User: A lone tryptophan sits on a strand in the binding site of my target, a DUF5678 domain-containing protein from a Gemmatimonadota bacterium.

The target is: MDKDYVKEVIEGLGGAKVLMDEMDEYHEIVARMRKERPSLVERHPDKWVAMGQKGVLAIGDSMDEVLREVESQGLHGTDVVMDFLDTDPPLLIL

The starting minibinder is: MEEEKEFLKGFKFVLMKFLRMIVLRMKEAKRKGKPEEYEEFQSQARSLIKNIINISKALKELD

Computed backbone of the complex, before any changes:
Amino acid sequence: MDKDYVKEVIEGLGGAKVLMDEMDEYHEIVARMRKERPSLVERHPDKWVAMGQKGVLAIGDSMDEVLREVESQGLHGTDVVMDFLDTDPPLLIL
Amino acid sequence: MEEEKEFLKGFKFVLMKFLRMIVLRMKEAKRKGKPEEYEEFQSQARSLIKNIINISKALKELD
């Protein structure tokens, strides 16, 4: 990947310092998802979920359905924490 | 430099978010029985992991 392209991408996202603040916010959402996931699995087994700062943003039967709902709320899919609500361990990389 | 660390941390964060999305797409492909999609996403995930590891090493050297 070209160095200049990477720099342009980062600047288009608001710069490295803005991304550091977004990282803290994202990790707060990850923590919330980890805490709430057991309850969500019980109530909505085998559904896709998106979590934001204010809580659950969407639940649906497919990843694309949930992504479209997130986007309709003015958010990007990478600004939320998504997961599939099964009995496997949660995917909380970060 | 502190700017270099912030740049690398920001880039790593972006790549980590993309990796998470790719792994979720792998999970959906596997659940729906689409092995060609799974393998394509898996290849993308391997490339992202390689880049993330390299950035992590660079950050460790700056500490």

How does the binder meet that tryptophan and its surroundings?

Expert: The structures and binding effects here all come from a model's predictions, not from measurements. The tryptophan, target W48, lies against binder L24 and E28, both of which also touch target M63. The binder's first helix runs along the site, with F7 and F11 near target I10, F13 against target M23 and Y26, and R20 hydrogen-bonded to the backbone of target M82 and L91.

User: Taking that design as the current lead, what does N54→D do?

Expert: The mutant is predicted to bind worse. Binder N54, on the second helix, has no steady contact with the target, yet with aspartate there the model cannot place the binder confidently. The contacts do not explain this, and N54 stays.

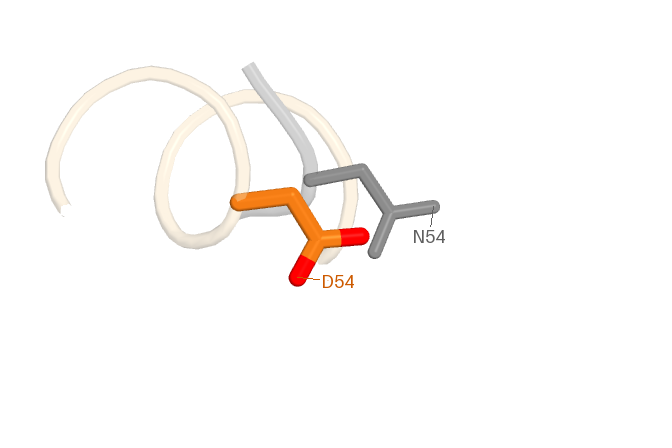
Binder N54→D, with the old side chain gray and the new one orange; target residues, blue in close-ups, are too distant to appear. Dashes in these pictures mark polar contacts in a single prediction; the discussion ignores those that don't recur across predictions.

User: What about F11→L, on the first helix?

Expert: Predicted binding is essentially unchanged. Binder F11 rests on target V6 and I10, whereas leucine finds no lasting partner, and binder V14 also loses target L13. Those contacts seem dispensable in this setting. The current lead keeps F11.

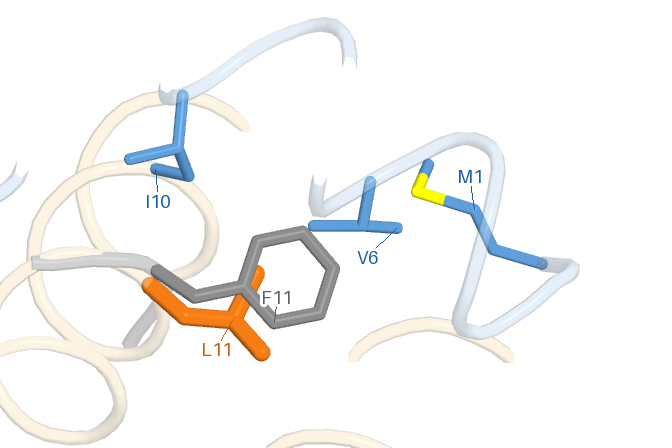
Binder F11→L beside target M1, V6 and I10.

User: And F13→Y together with R20→G?

Expert: This pair is predicted to bind far worse and is dropped. In the middle of the first helix, binder F13 touches target E22, M23, Y26 and L94, while binder R20 bonds to the target's backbone. The mutant has no reliable placement. Glycine removes a hydrogen-bonding side chain and tends to weaken helices, and tyrosine adds a polar hydroxyl, so either could contribute.

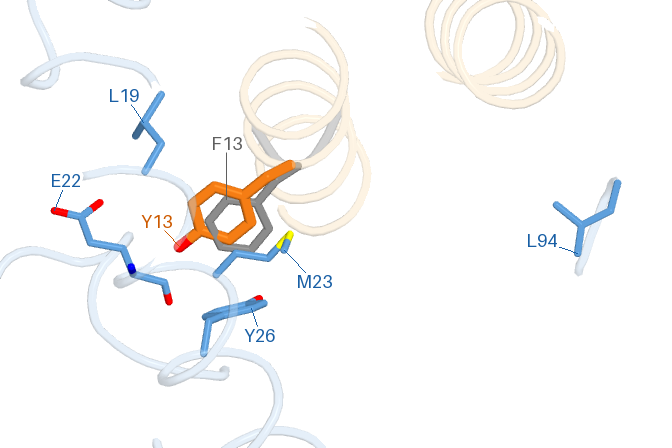
Binder F13→Y among target L19, E22, M23, Y26 and L94.

User: What happens with G10→L?

Expert: It is predicted to improve binding, and the mutant becomes the current lead. Binder G10, on the first helix, only grazes target I10, L19 and M20. Leucine settles against all of them and reaches target A16 and M23, probably filling a hydrophobic hollow that glycine leaves empty. Elsewhere, binder E4 gains target K3, while binder K9 and F11 lose target M20 and I10, respectively.

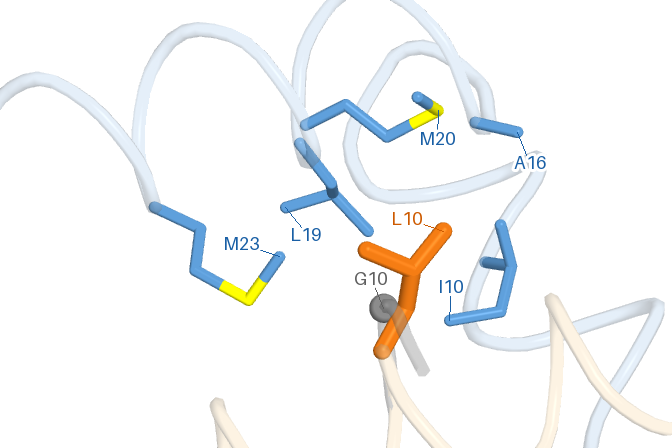
Binder G10→L with target I10, A16, L19, M20 and M23.

User: How does L10→M with F13→L fare?

Expert: Predicted binding is greatly reduced, so neither is kept. Binder L10 and F13 cover adjoining helical surfaces that meet at target M23, and the model finds no convincing complex once both are replaced. The new residues are still hydrophobic, which suggests that shape matters here, though their separate effects are unknown.

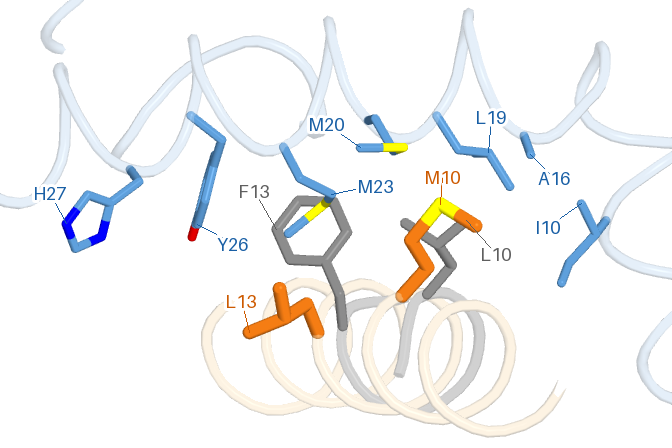
Binder L10→M and F13→L near target I10, L19, M20, M23 and Y26.

User: What about E4→Q and L24→Y?

Expert: The mutant is much less likely to bind, by the model, and is set aside. Binder E4, near the start of the first helix, touches target K3. Binder L24 nestles among target W48, M63, M82 and L91. Tyrosine may be too bulky for that cluster, but the mutant's position is uncertain, and E4→Q may share the blame.

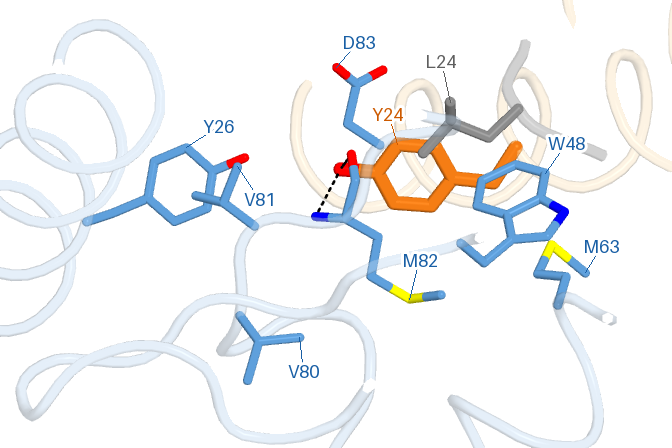
Binder L24→Y with target W48, M63, M82 and their neighbors.

User: And F13→Y paired with R25→Y?

Expert: This is predicted to impair binding, and the current lead stands. Binder F13 lies against target E22, M23 and Y26, and binder R25, farther along the helix, leans on target M63. With tyrosine at both positions there is no trustworthy arrangement to inspect, so the loss cannot be assigned to either.

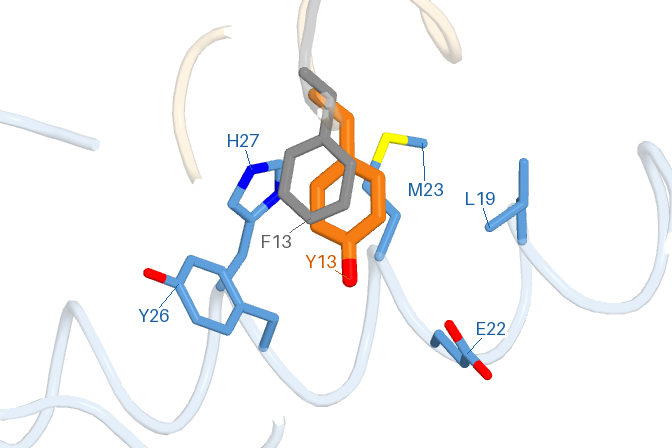
Binder F13→Y beside target L19, E22, M23, Y26 and H27.

User: What does R20→Y do alone?

Expert: It is predicted to bind worse, so R20 stays. The binder's arginine hydrogen-bonds to the backbone of target M82 and L91. Tyrosine keeps the M82 bond and spreads over target M82, L91, L92 and I93, but gives up the L91 bond. Broader packing apparently does not replace arginine's reach, charge and hydrogen bonding.

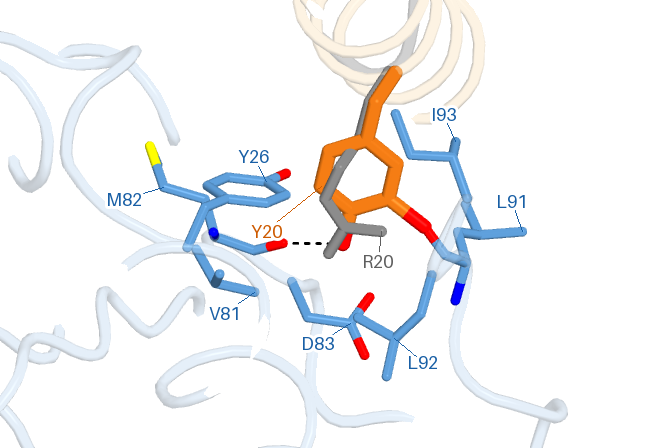
Binder R20→Y near target M82, D83, L91, L92 and I93.

User: How about V14→A with K17→R?

Expert: Predicted binding is sharply reduced, and the pair is discarded. Midway along the first helix, binder V14 touches target L13, while binder K17 lies against target Y26 and L94 and bonds to the backbone of target T78. The mutant cannot be positioned with confidence. Alanine might leave a hydrophobic gap, or arginine might fit poorly; this pair cannot distinguish the two.

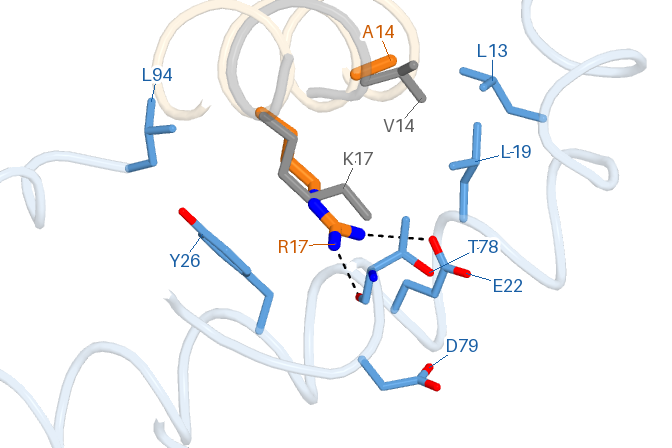
Binder V14→A and K17→R with target L13, L19, E22, Y26 and T78.

User: What comes of L10→R and L24→I?

Expert: The mutant is predicted to bind far worse, so both leucines remain. Binder L10 occupies the hollow around target A16 and L19, and binder L24 the cluster around target W48. No dependable complex emerges. Burying arginine's charge would be costly, and isoleucine branches closer to the backbone than leucine, so either is a plausible cause.

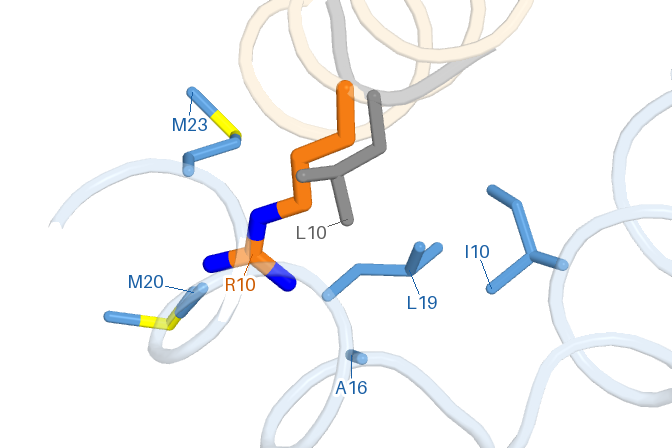
Binder L10→R among target I10, A16, L19, M20 and M23.

User: And L24→A with R25→L?

Expert: These are predicted to impair binding severely and are not kept. Binder L24 and R25 both touch target M63, and the model is unsure where the mutant sits. Alanine probably leaves the space beside target W48 underfilled. Tyrosine, isoleucine and alanine at binder position 24 all accompany large losses, suggesting a close fit for leucine, although each comes with another substitution.

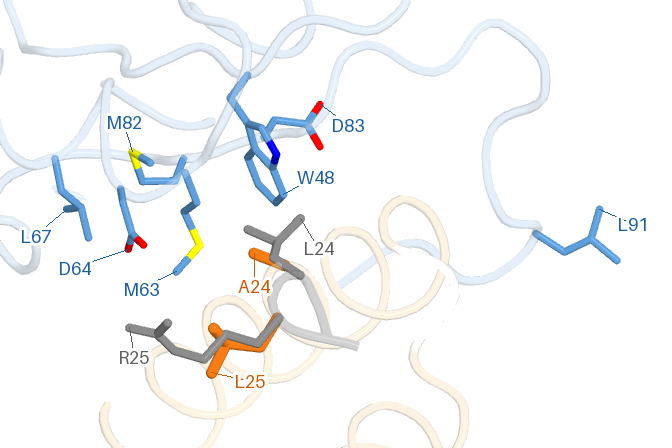
Binder L24→A and R25→L near target W48, M63, D64, M82 and L91.

User: What about F13→I and E28→G?

Expert: The mutant is less likely to bind, by the model, and the current lead holds. Isoleucine at binder position 13 keeps target M23 but trades target E22 and Y26 for L19 and M20. Glycine, late in the first helix, only brushes target W48 and M63 and lacks glutamate's bond to the M63 backbone. The whole binder shifts, with its K17 gaining a salt bridge to target E22 and its F11 losing target V9. Either substitution could drive that movement.

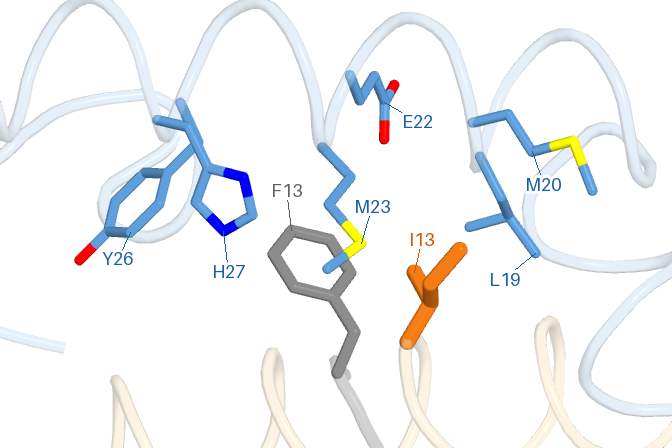
Binder F13→I beside target L19, M20, E22, M23 and Y26.

User: What is the effect of F7→N?

Expert: Predicted binding is improved, and N7 joins the current lead. Early in the first helix, binder F7 touches target K7, I10 and A16. Asparagine retains only I10, while binder M16 picks up target I93. A smaller polar residue may suit this spot near a target lysine, but the contacts alone do not explain the gain.

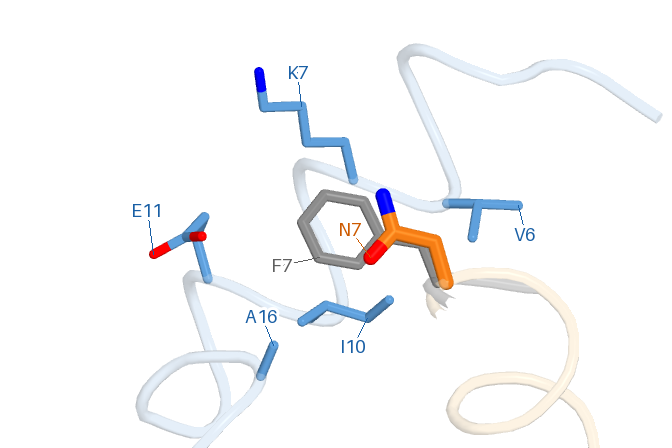
Binder F7→N with target V6, K7, I10, E11 and A16.

User: How does K17→R do with S47→A?

Expert: The mutant is predicted to bind better, and both substitutions carry forward. Binder R17 preserves lysine's contact with target Y26 and its bond to the T78 backbone, adding packing against T78 and a salt bridge to target E22. Binder M21 and L24 gain target M82 and D83, respectively, while binder M16 and R20 lose target I93 and L91.

Binder position 47, on the second helix, has no stable target contact either way, though alanine could steady the helix, so the credit is unresolved. Since arginine is accommodated here, V14→A becomes the likelier culprit in the earlier pair.

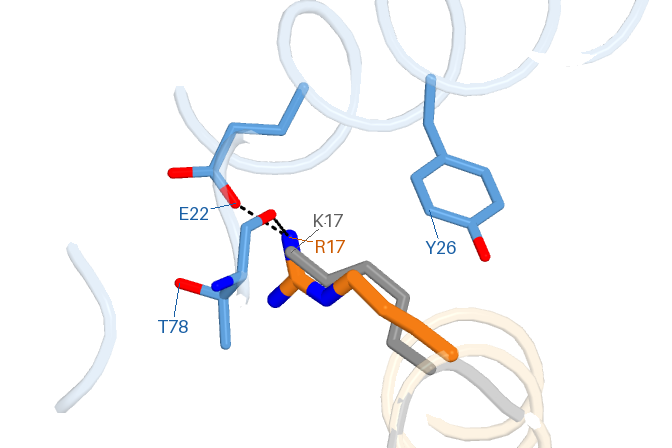
Binder K17→R near target E22, Y26 and T78.

User: What about E6→L with F11→L?

Expert: This mutant is more likely to bind, by the model, and becomes the current lead. Binder L6 touches target M20 as glutamate does, but offers a nonpolar partner for methionine. Binder L11 keeps target V6 and gives up target M1 and V9. Binder L8 now meets target V6, binder R20 regains target L91, and binder E4 loses its salt bridge to target K3. F11→L alone is neutral in the starting design, which hints at E6→L as the cause, but the surrounding residues now differ.

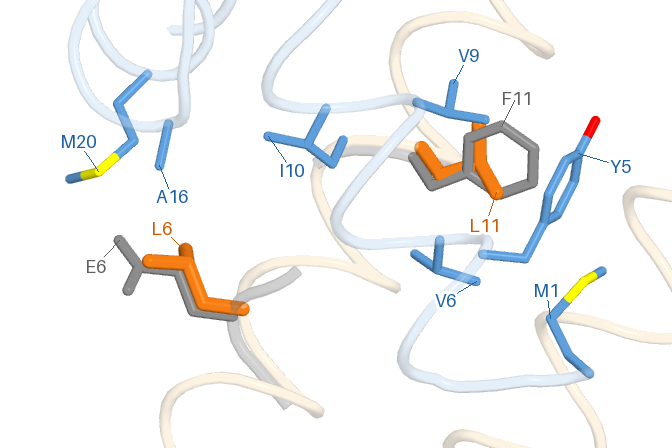
Binder E6→L and F11→L with target M1, V6, V9, I10 and M20.

User: And F13→Y by itself?

Expert: It is predicted to impair binding, so F13 stays. Tyrosine still touches target M23 and Y26 but loses target E22. Binder R17 gains a bond to the backbone of target V80, and binder L10 gains target I10. However, R17 loses its bridge to E22, and binder R20 loses its bridge to target D83 and its bond to target L91. The added hydroxyl seems to disturb the nearby polar network, and may contribute to the losses in both earlier pairs containing it.

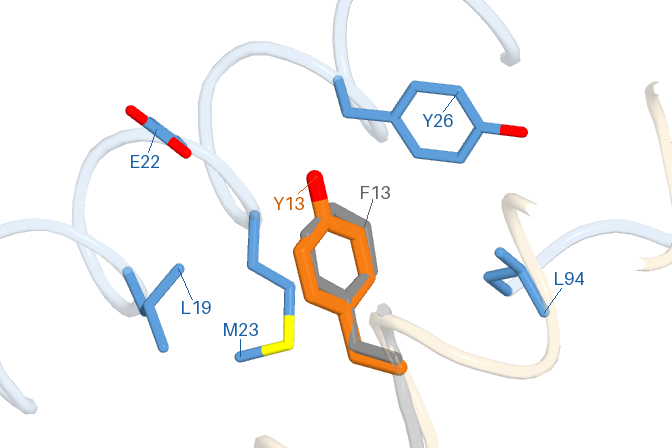
Binder F13→Y among target L19, E22, M23, Y26 and L94.

User: What does K32→Q do?

Expert: Predicted binding is about the same. Neither lysine nor glutamine at this late position on the binder's first helix holds on to the target, so the charge probably matters little. The current lead retains K32.

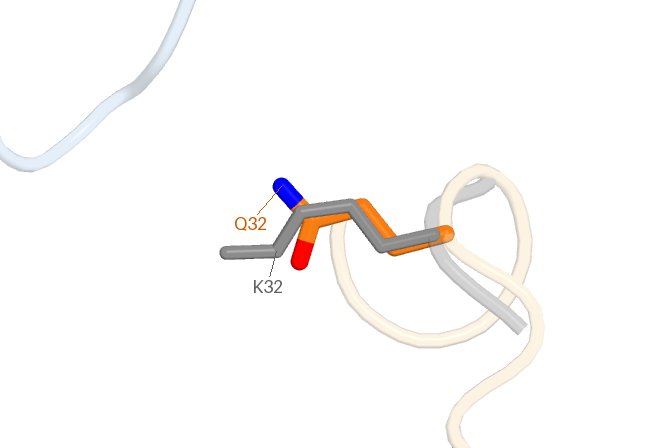
Binder K32→Q, with no target residue near enough to draw.

User: And K60→A?

Expert: Predicted binding is effectively unchanged, and the substitution is not adopted. Binder position 60, on the second helix, makes no persistent target contact with either side chain. Binder R20 and L24 lose their contacts with target L91 at no evident cost, a reason not to rest any explanation on L91 alone.

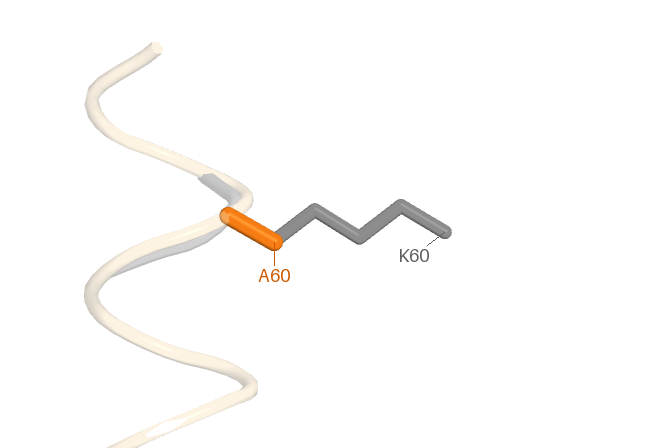
Binder K60→A, with no target residue within drawing range.

User: Which design comes out best overall?

Expert: The current lead, carrying E6→L, F7→N, G10→L, F11→L, K17→R and S47→A, is predicted to bind far better than the starting design, and its interface is modelled with confidence.

Its sequence is: MEEEKLNLKLLKFVLMRFLRMIVLRMKEAKRKGKPEEYEEFQSQARALIKNIINISKALKELD

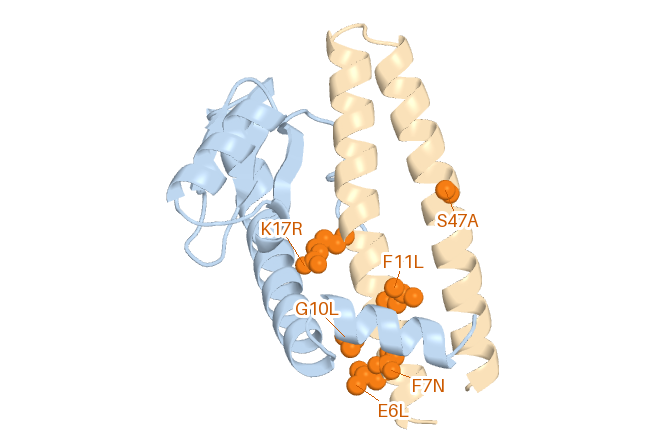
The final complex, with the target pale blue, the binder pale orange and side chains that differ from the start as orange spheres.

User: What does this target want from a binder?

Expert: The predictions favor a long helix with well-fitted hydrophobic side chains. Leucine at binder position 10, against target A16, L19, M20 and M23, has the clearest support, along with phenylalanine at 13 against target M23 and Y26. Binder L24 beside target W48, binder V14 beside target L13 and binder L6 beside target M20 also look favorable, though that evidence comes from paired substitutions. Size is not always an asset: asparagine beats phenylalanine at binder position 7, and leucine suffices at 11.

Around this packing, the model favors long polar side chains. Binder R20 reaches target D83 and the backbone of M82 and L91. With less direct support, binder R17 pairs with target E22, and binder E28 bonds to the backbone of target M63.

The predictions argue against tyrosine at binder positions 13 and 20 and aspartate at 54. More tentatively, they discourage a charge at 10, a smaller residue at 14, glycine at 20 or 28, and reshaping the leucine at 24 that meets the target's tryptophan.